# Mutating a nanobody against an ABM domain-containing protein

The target was an ABM domain-containing protein from Burkholderiales: MNAAQKPRVTDGHVVTVYFQVRSEHLDDFRQAILENAHASLTLEFGCLAFDVCEDVERQKFFLYELYTSARAFAEHLETTHFKAFDSMSSKWISDKTVTQYARLTSGVPAMQHEED

The starting nanobody, numbered sequentially along its chain, was: EVQLVESGGGLVQPGGSLRLSCAASGVTSSNNAMGWFRQAPGKGREFVATHIITKGEVRTNYADSVKGRFTISRDNAGNSVYLQMNSLRAEDTAVYYCLFKRLGPRPGDPVYYYWGQGTQVTVSS

Structure prediction before any mutation:
Amino acid sequence: MNAAQKPRVTDGHVVTVYFQVRSEHLDDFRQAILENAHASLTLEFGCLAFDVCEDVERQKFFLYELYTSARAFAEHLETTHFKAFDSMSSKWISDKTVTQYARLTSGVPAMQHEED
Amino acid sequence: EVQLVESGGGLVQPGGSLRLSCAASGVTSSNNAMGWFRQAPGKGREFVATHIITKGEVRTNYADSVKGRFTISRDNAGNSVYLQMNSLRAEDTAVYYCLFKRLGPRPGDPVYYYWGQGTQVTVSS
């Protein structure tokens, strides 16, 4: 019975974002995206993950975002913190690609650390 | 390691009340959010209510469909969240899932989330 309490998320809405960032704006972009990720995670109950990854050599960023639903992502797009980030970053990037997916399974084992 | 134990679901007639509980163990963080989502058969998970504590400030929020009927609260220790559900309707029938989010105070701090196993609420005459 209690083994079934370990959470598994079988539903979810995944968003991936790729950015190509102009090299002279890397520091500004890095700060802004980390602030946006933090605001998203703390202010949006339906935002479950917001991983920010950087390819320093190629000035690219990759985001993996997980929302409880497509509606939660739609609400994210209407937040003040997202709109502020989007407006600022448009001046710093040369390319942006956004792709959305329904999450069919979790590839991450249950994070309840079983010591033995 | 955080574990969530949900309870309080059951069968109730329209207009009735239920109180759901979600106890989180292994939690030591003062910055966290706890709350509830629900899922009816064939539908996605729908937000119900949340209770957020950040930097000592408490905030609550409710889905429009439950405002005025449901109340979210926490115990004094902050490790349990409760959902008082009054004036229940057939549309409230769903599995209710507790969600716990451990929040960091600064950009880049890790955020972890944990789902409960769900508790069934059935509103039927």

Nothing was measured in a lab: all structures were predicted, and each outcome was judged from those predictions.

## Candidate 1: G35M

The nanobody's G35, in CDR1, only grazed target F45. Per the model, G35M probably impaired recognition of the target. The variant had no reliable predicted placement, so its contacts could not be read. Glycine has no side chain, and there may have been little room for one here.

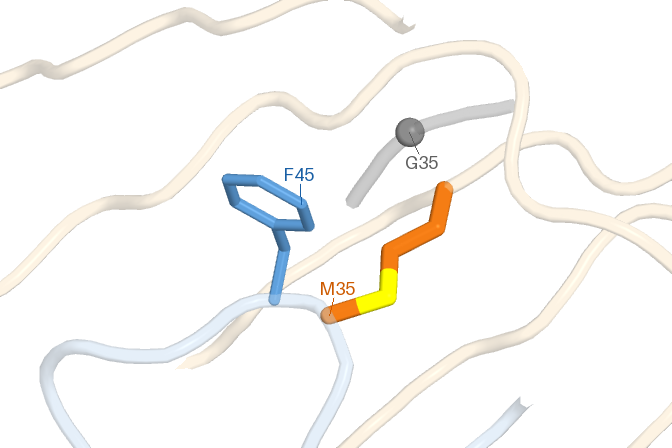
G35M is shown beside target F45, with the old side chain gray, the new one orange and target residues blue. Dashes in these pictures mark polar contacts in a single prediction; a bond that most other predictions lack is treated as absent in the text.

## Candidate 2: G35T

The same glycine at the edge of target F45 became threonine, which is shorter than methionine but branches next to the backbone. With G35T, predicted binding went down sharply. The model again found no convincing pose. Both replacements may have crowded this spot, with threonine less able to bend away.

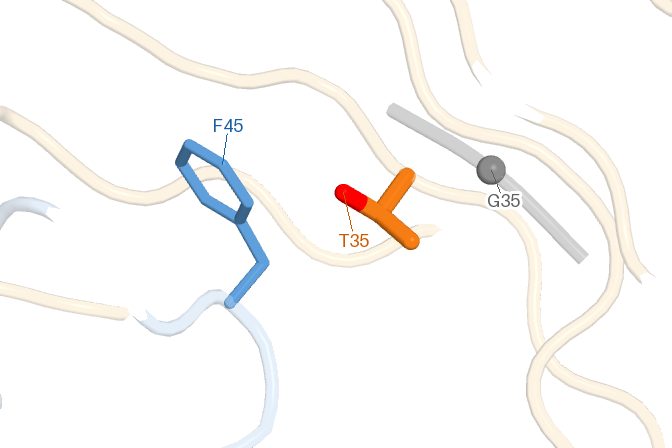
G35T is shown with target F45.

## Candidate 3: G104P

In CDR3, G104 brushed target H38 and T42. In the G104P variant, the modelled association was weaker than in the starting design. No trustworthy pose emerged. Proline restricts the backbone far more than glycine does, so it may have distorted the loop.

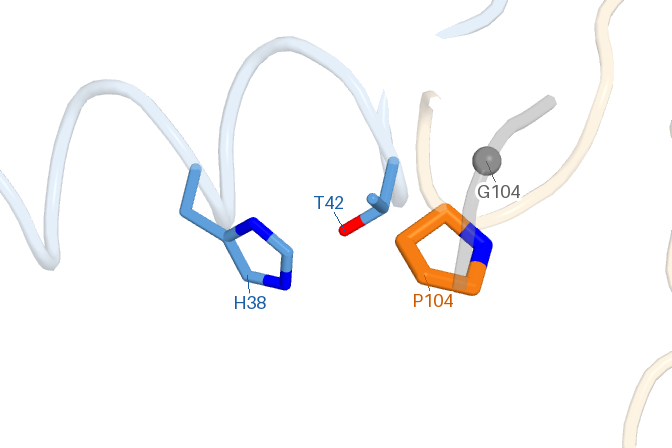
G104P is shown with target H38 and T42.

## Candidate 4: I52L and Y113P

I52L changed a CDR2 residue with no consistent target contact, while Y113P replaced a CDR3 tyrosine resting against target L48 and L66. According to the model, the pair probably impaired recognition. The nanobody shifted, L52 still made no consistent contact, and P113 retained only target L48. Losing the tyrosine ring was a plausible cause, but this candidate could not separate the two mutations.

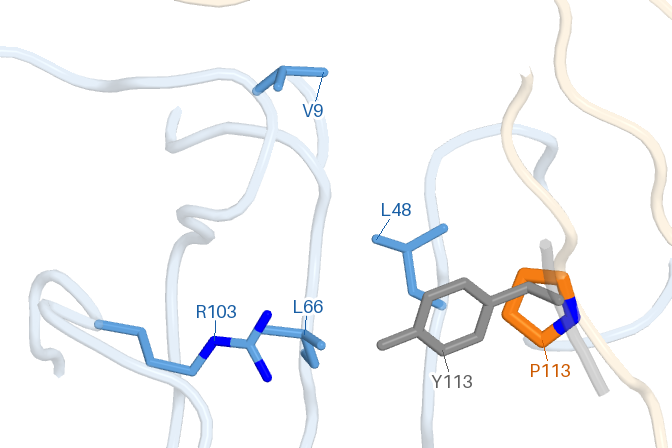
Y113P is shown with target V9, L48, L66 and R103.

## Candidate 5: L99T

The CDR3 residue L99 lay against target F45 and L48. With L99T, predicted binding fell steeply. The model could not place the variant with confidence. Threonine is shorter and more polar than leucine, and probably covered these hydrophobic target residues poorly.

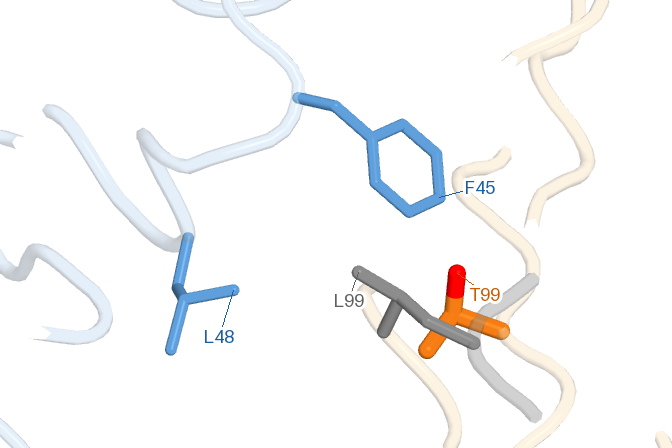
L99T is shown with target F45 and L48.

## Candidate 6: L103I

Further along CDR3, L103 leaned on target T42. In the L103I variant, the computed interaction was about as strong as before. Isoleucine also met T42, suggesting that either branching pattern suited this contact. The mutation was not kept.

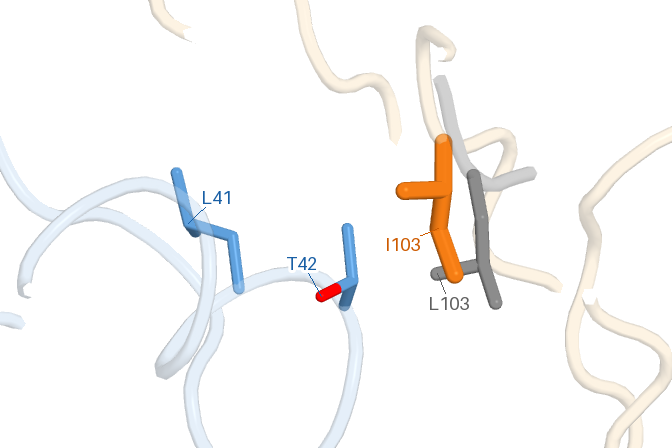
L103I is shown with target L41 and T42.

## Candidate 7: G35T and T50V

G35T was paired with T50V, which swapped a hydroxyl for a methyl group in CDR2. T50 had packed against target F45, which G35 only skimmed. Per the model, the pair probably impaired recognition severely. No dependable pose was found. G35T had been very damaging alone, so T50V evidently did not rescue it, though its own effect remained unknown.

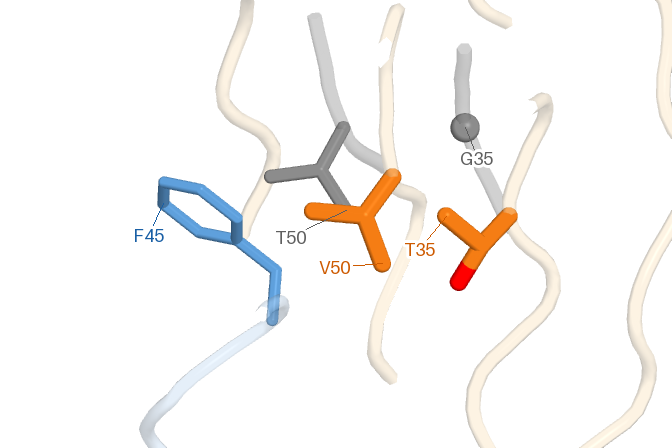
T50V and G35T are shown with target F45.

## Candidate 8: Y113H

The nanobody's Y113, which contacted target L48 and L66, became histidine. With Y113H, predicted binding went up, and this candidate replaced the start as the best design so far.

The histidine gave up L66 but stayed against L48 and formed a hydrogen bond to its backbone. The pose shifted, bringing framework Q39 against target P7 and letting framework R45 hydrogen-bond to the backbone of target D11. A smaller ring with polar nitrogens may have suited a site offering both a hydrophobic side chain and an accessible backbone.

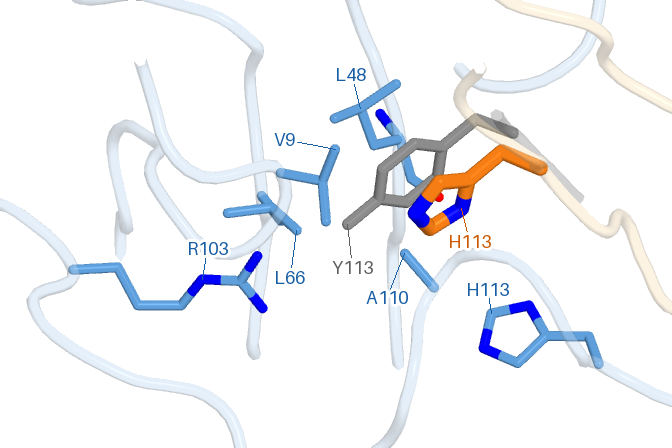
Y113H is shown with target V9, L48, L66, R103, A110 and the target's own H113.

## Candidate 9: I52L

I52L was next made alone on the Y113H design, where I52 had no lasting target contact. In this variant, the predicted interaction was stronger than in the best design so far, and the mutation was carried forward.

L52 only grazed target T42 and L43. Meanwhile, the nanobody's Q39, R45 and Y112 lost their respective contacts with target P7, D11 and E115, so the contacts did not explain the gain. The result pointed to Y113P as the likelier problem in candidate 4, although the backgrounds differed.

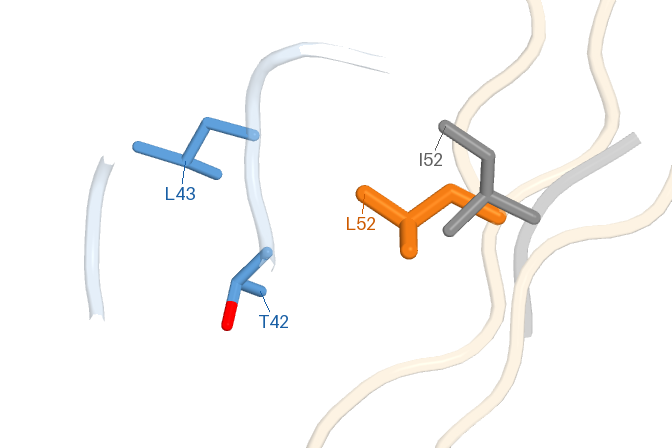
I52L is shown with target T42 and L43.

## Candidate 10: Y112F

Y112F removed the hydroxyl from a CDR3 tyrosine that lightly touched target M111. Per the model, it probably left recognition intact. F112 brushed target E115, framework R45 and Y97 met target V9, and R45 regained its hydrogen bond to the backbone of target D11. The nanobody's Y114 lost target Q112. These rearrangements brought no clear net benefit, and the tyrosine stayed.

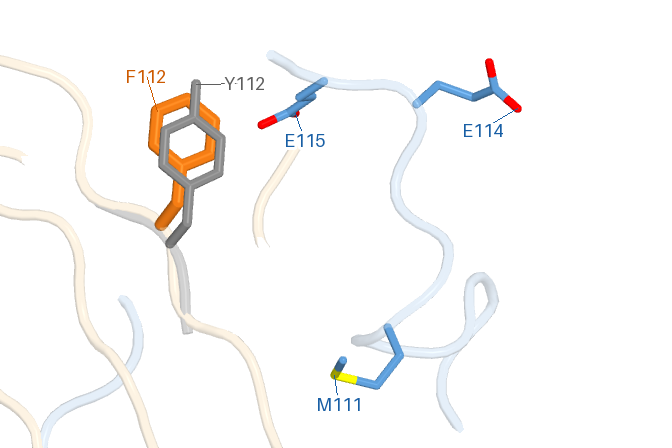
Y112F is shown with target M111, E114 and E115.

## Candidate 11: T54F and P107I

T54, in CDR2, had slight contact with target T42, while P107, in CDR3, sat against the target's helical residues L34, E35 and H38. With T54F and P107I together, predicted binding rose, and both joined the best design so far.

F54 packed against T42, and I107 kept the proline's partners. The backbones of nanobody P105 and R106 lost their hydrogen bonds to target H38, and nanobody Y114 lost target Q112. Better hydrophobic coverage of the helix may have outweighed those losses, but neither mutation could be credited alone.

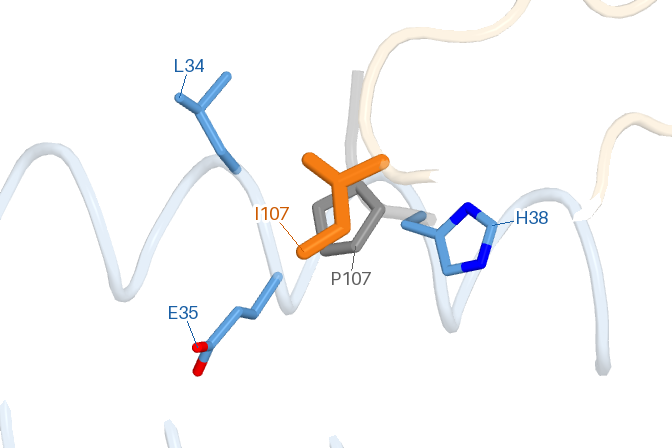
P107I is shown with target L34, E35 and H38.

## Candidate 12: I107F

The newly installed I107, lying against target L34, E35 and H38, became phenylalanine. In the I107F variant, modelled binding was weaker than in the best design so far. The ring kept E35 and H38 but lost L34. A flat aromatic side chain probably fitted this helical surface less closely than a compact aliphatic one.

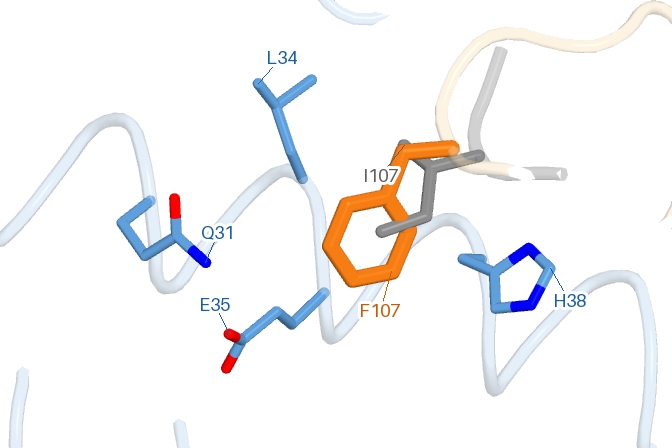
I107F is shown with target Q31, L34, E35 and H38.

## Candidate 13: F54S and K101F

F54S removed the ring resting on target T42. K101F replaced a CDR3 lysine that lay against target F45 and hydrogen-bonded to the backbones of target L41, E44 and C47. The model indicated that the pair probably impaired recognition greatly, and it gave no reliable pose. Phenylalanine cannot reproduce lysine's side-chain hydrogen bonds, making K101F a likely cause, though F54S may have contributed.

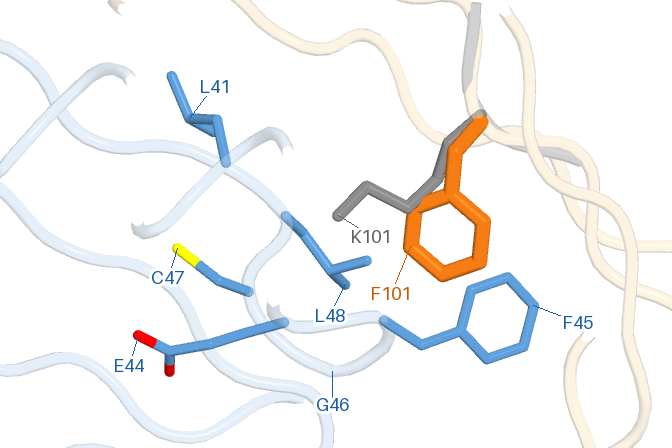
K101F is overlaid on the earlier design's pose, with target L41, E44, F45, G46, C47 and L48.

## Candidate 14: P105E

In CDR3, P105 now made only glancing contact with target H38. With P105E, predicted binding stayed put. E105 formed a backbone hydrogen bond to H38, an interaction that needs no acidic side chain. The new charge apparently added little, and the mutation was not retained.

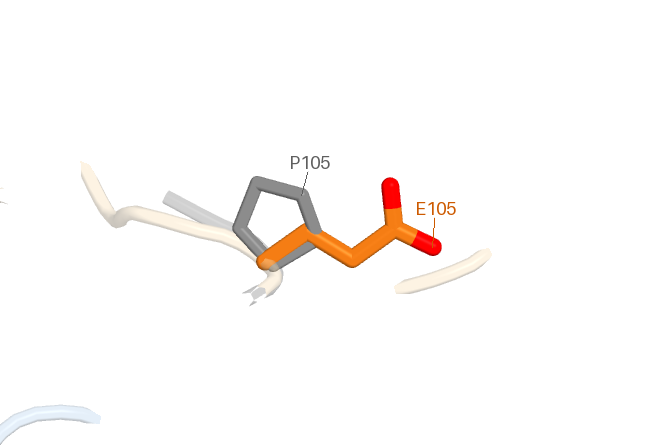
P105E is shown with no target residue close enough to draw.

## Candidate 15: Y114W

The nanobody's Y114, in CDR3, skimmed the target's H113. In the Y114W variant, the computed interaction was about as strong as in the best design so far. Tryptophan settled against target M111, near the end of that chain, where flexibility may have limited the value of extra packing. Tyrosine was kept.

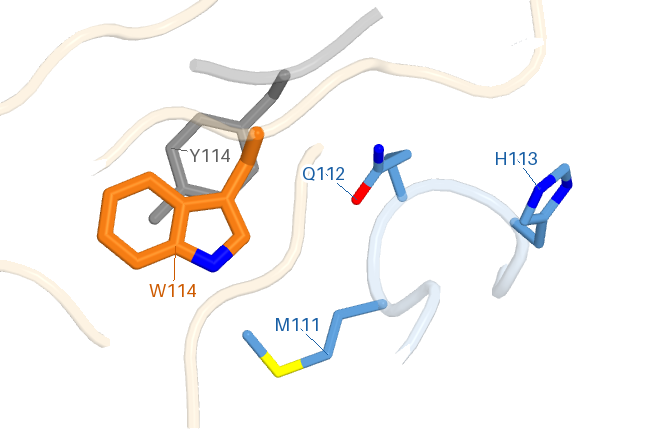
Y114W is shown with target M111, Q112 and H113.

## Candidate 16: L99V

L99V shortened the CDR3 side chain touching target F45 and L48 while keeping it hydrophobic. Per the model, it probably impaired recognition severely. The variant could not be placed reliably. Since valine and threonine both fared badly, polarity alone was an unlikely explanation; leucine's reach and shape probably mattered.

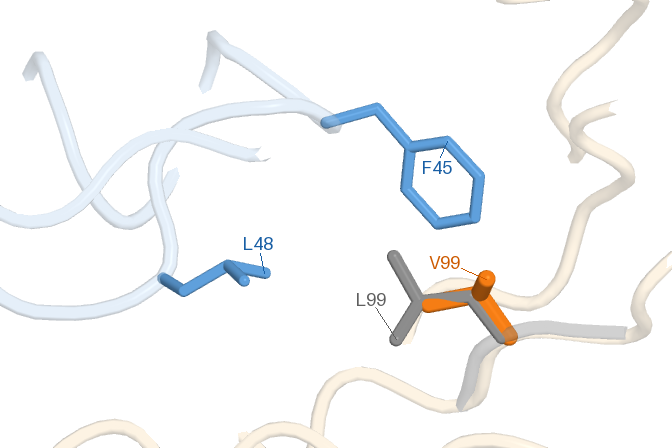
L99V is overlaid on the earlier design's pose, with target F45 and L48.

## Candidate 17: A33F

In CDR1, the small A33 sat against target F45. With A33F, predicted binding went down. The ring nevertheless reached target T42, L43 and E44 as well as F45. Its bulk may have disturbed the fit around F45, illustrating that a wider set of contacts need not make a better interface.

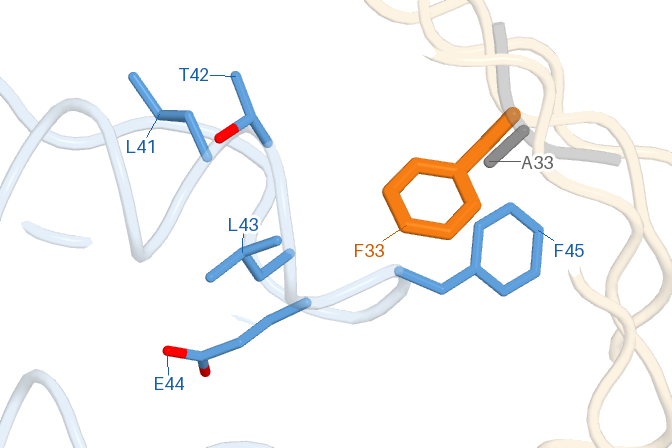
A33F is shown with target L41, T42, L43, E44 and F45.

## Candidate 18: F54N and L99Y

F54N put a polar amide at the CDR2 contact with target T42, and L99Y placed a large ring where leucine met target F45 and L48. In this variant, predicted binding was far weaker than in the best design so far. No credible pose emerged. Tyrosine may have overfilled a space suited to leucine, but its effect could not be separated from that of F54N.

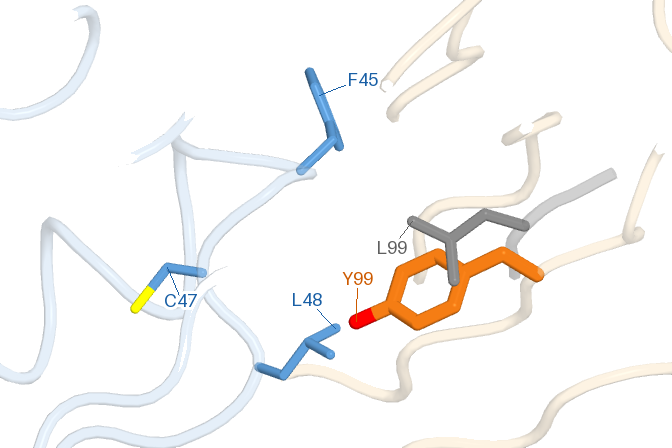
L99Y is shown with target F45, C47 and L48.

## What the target wants from a binder

The best design overall was candidate 11, carrying I52L, T54F, P107I and Y113H. It had a confidently modelled interface and was predicted to be far better than the start.

Its sequence was: EVQLVESGGGLVQPGGSLRLSCAASGVTSSNNAMGWFRQAPGKGREFVATHLIFKGEVRTNYADSVKGRFTISRDNAGNSVYLQMNSLRAEDTAVYYCLFKRLGPRIGDPVYHYWGQGTQVTVSS

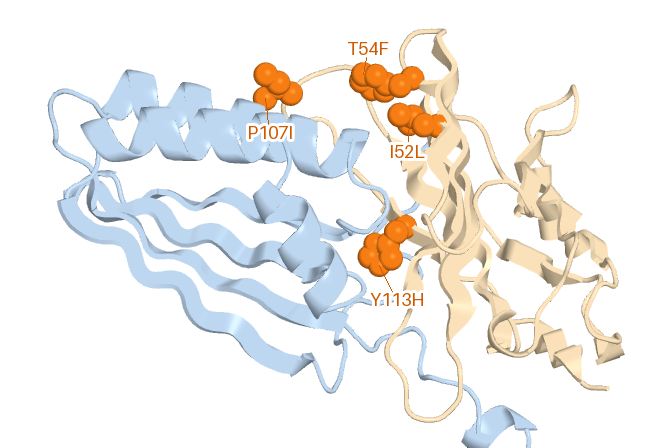
The final complex is shown with the target pale blue, the nanobody pale orange and the side chains that differ from the start as orange spheres.

The predictions favored a close fit around target F45, supplied by the nanobody's A33, F37, F47, T50, L99 and K101. They preferred small residues at 33 and 35, namely alanine and glycine, and leucine at 99. Lysine at 101 appeared worth preserving for its hydrogen bonds to the target backbone, although it was never changed alone.

Around this core, the models favored histidine at nanobody position 113, combining packing and hydrogen bonding at target L48, and leucine at 52, for unclear reasons. Along the target helix, they favored hydrophobic nanobody residues: F54 and I107 as a pair, with leucine or isoleucine at 103. The substitutions tried at 105, 112 and 114 made little difference.

The predictions argued against added bulk at nanobody positions 33 and 35, shorter branched residues at 99, phenylalanine at 107, and proline at 104 and probably at 113.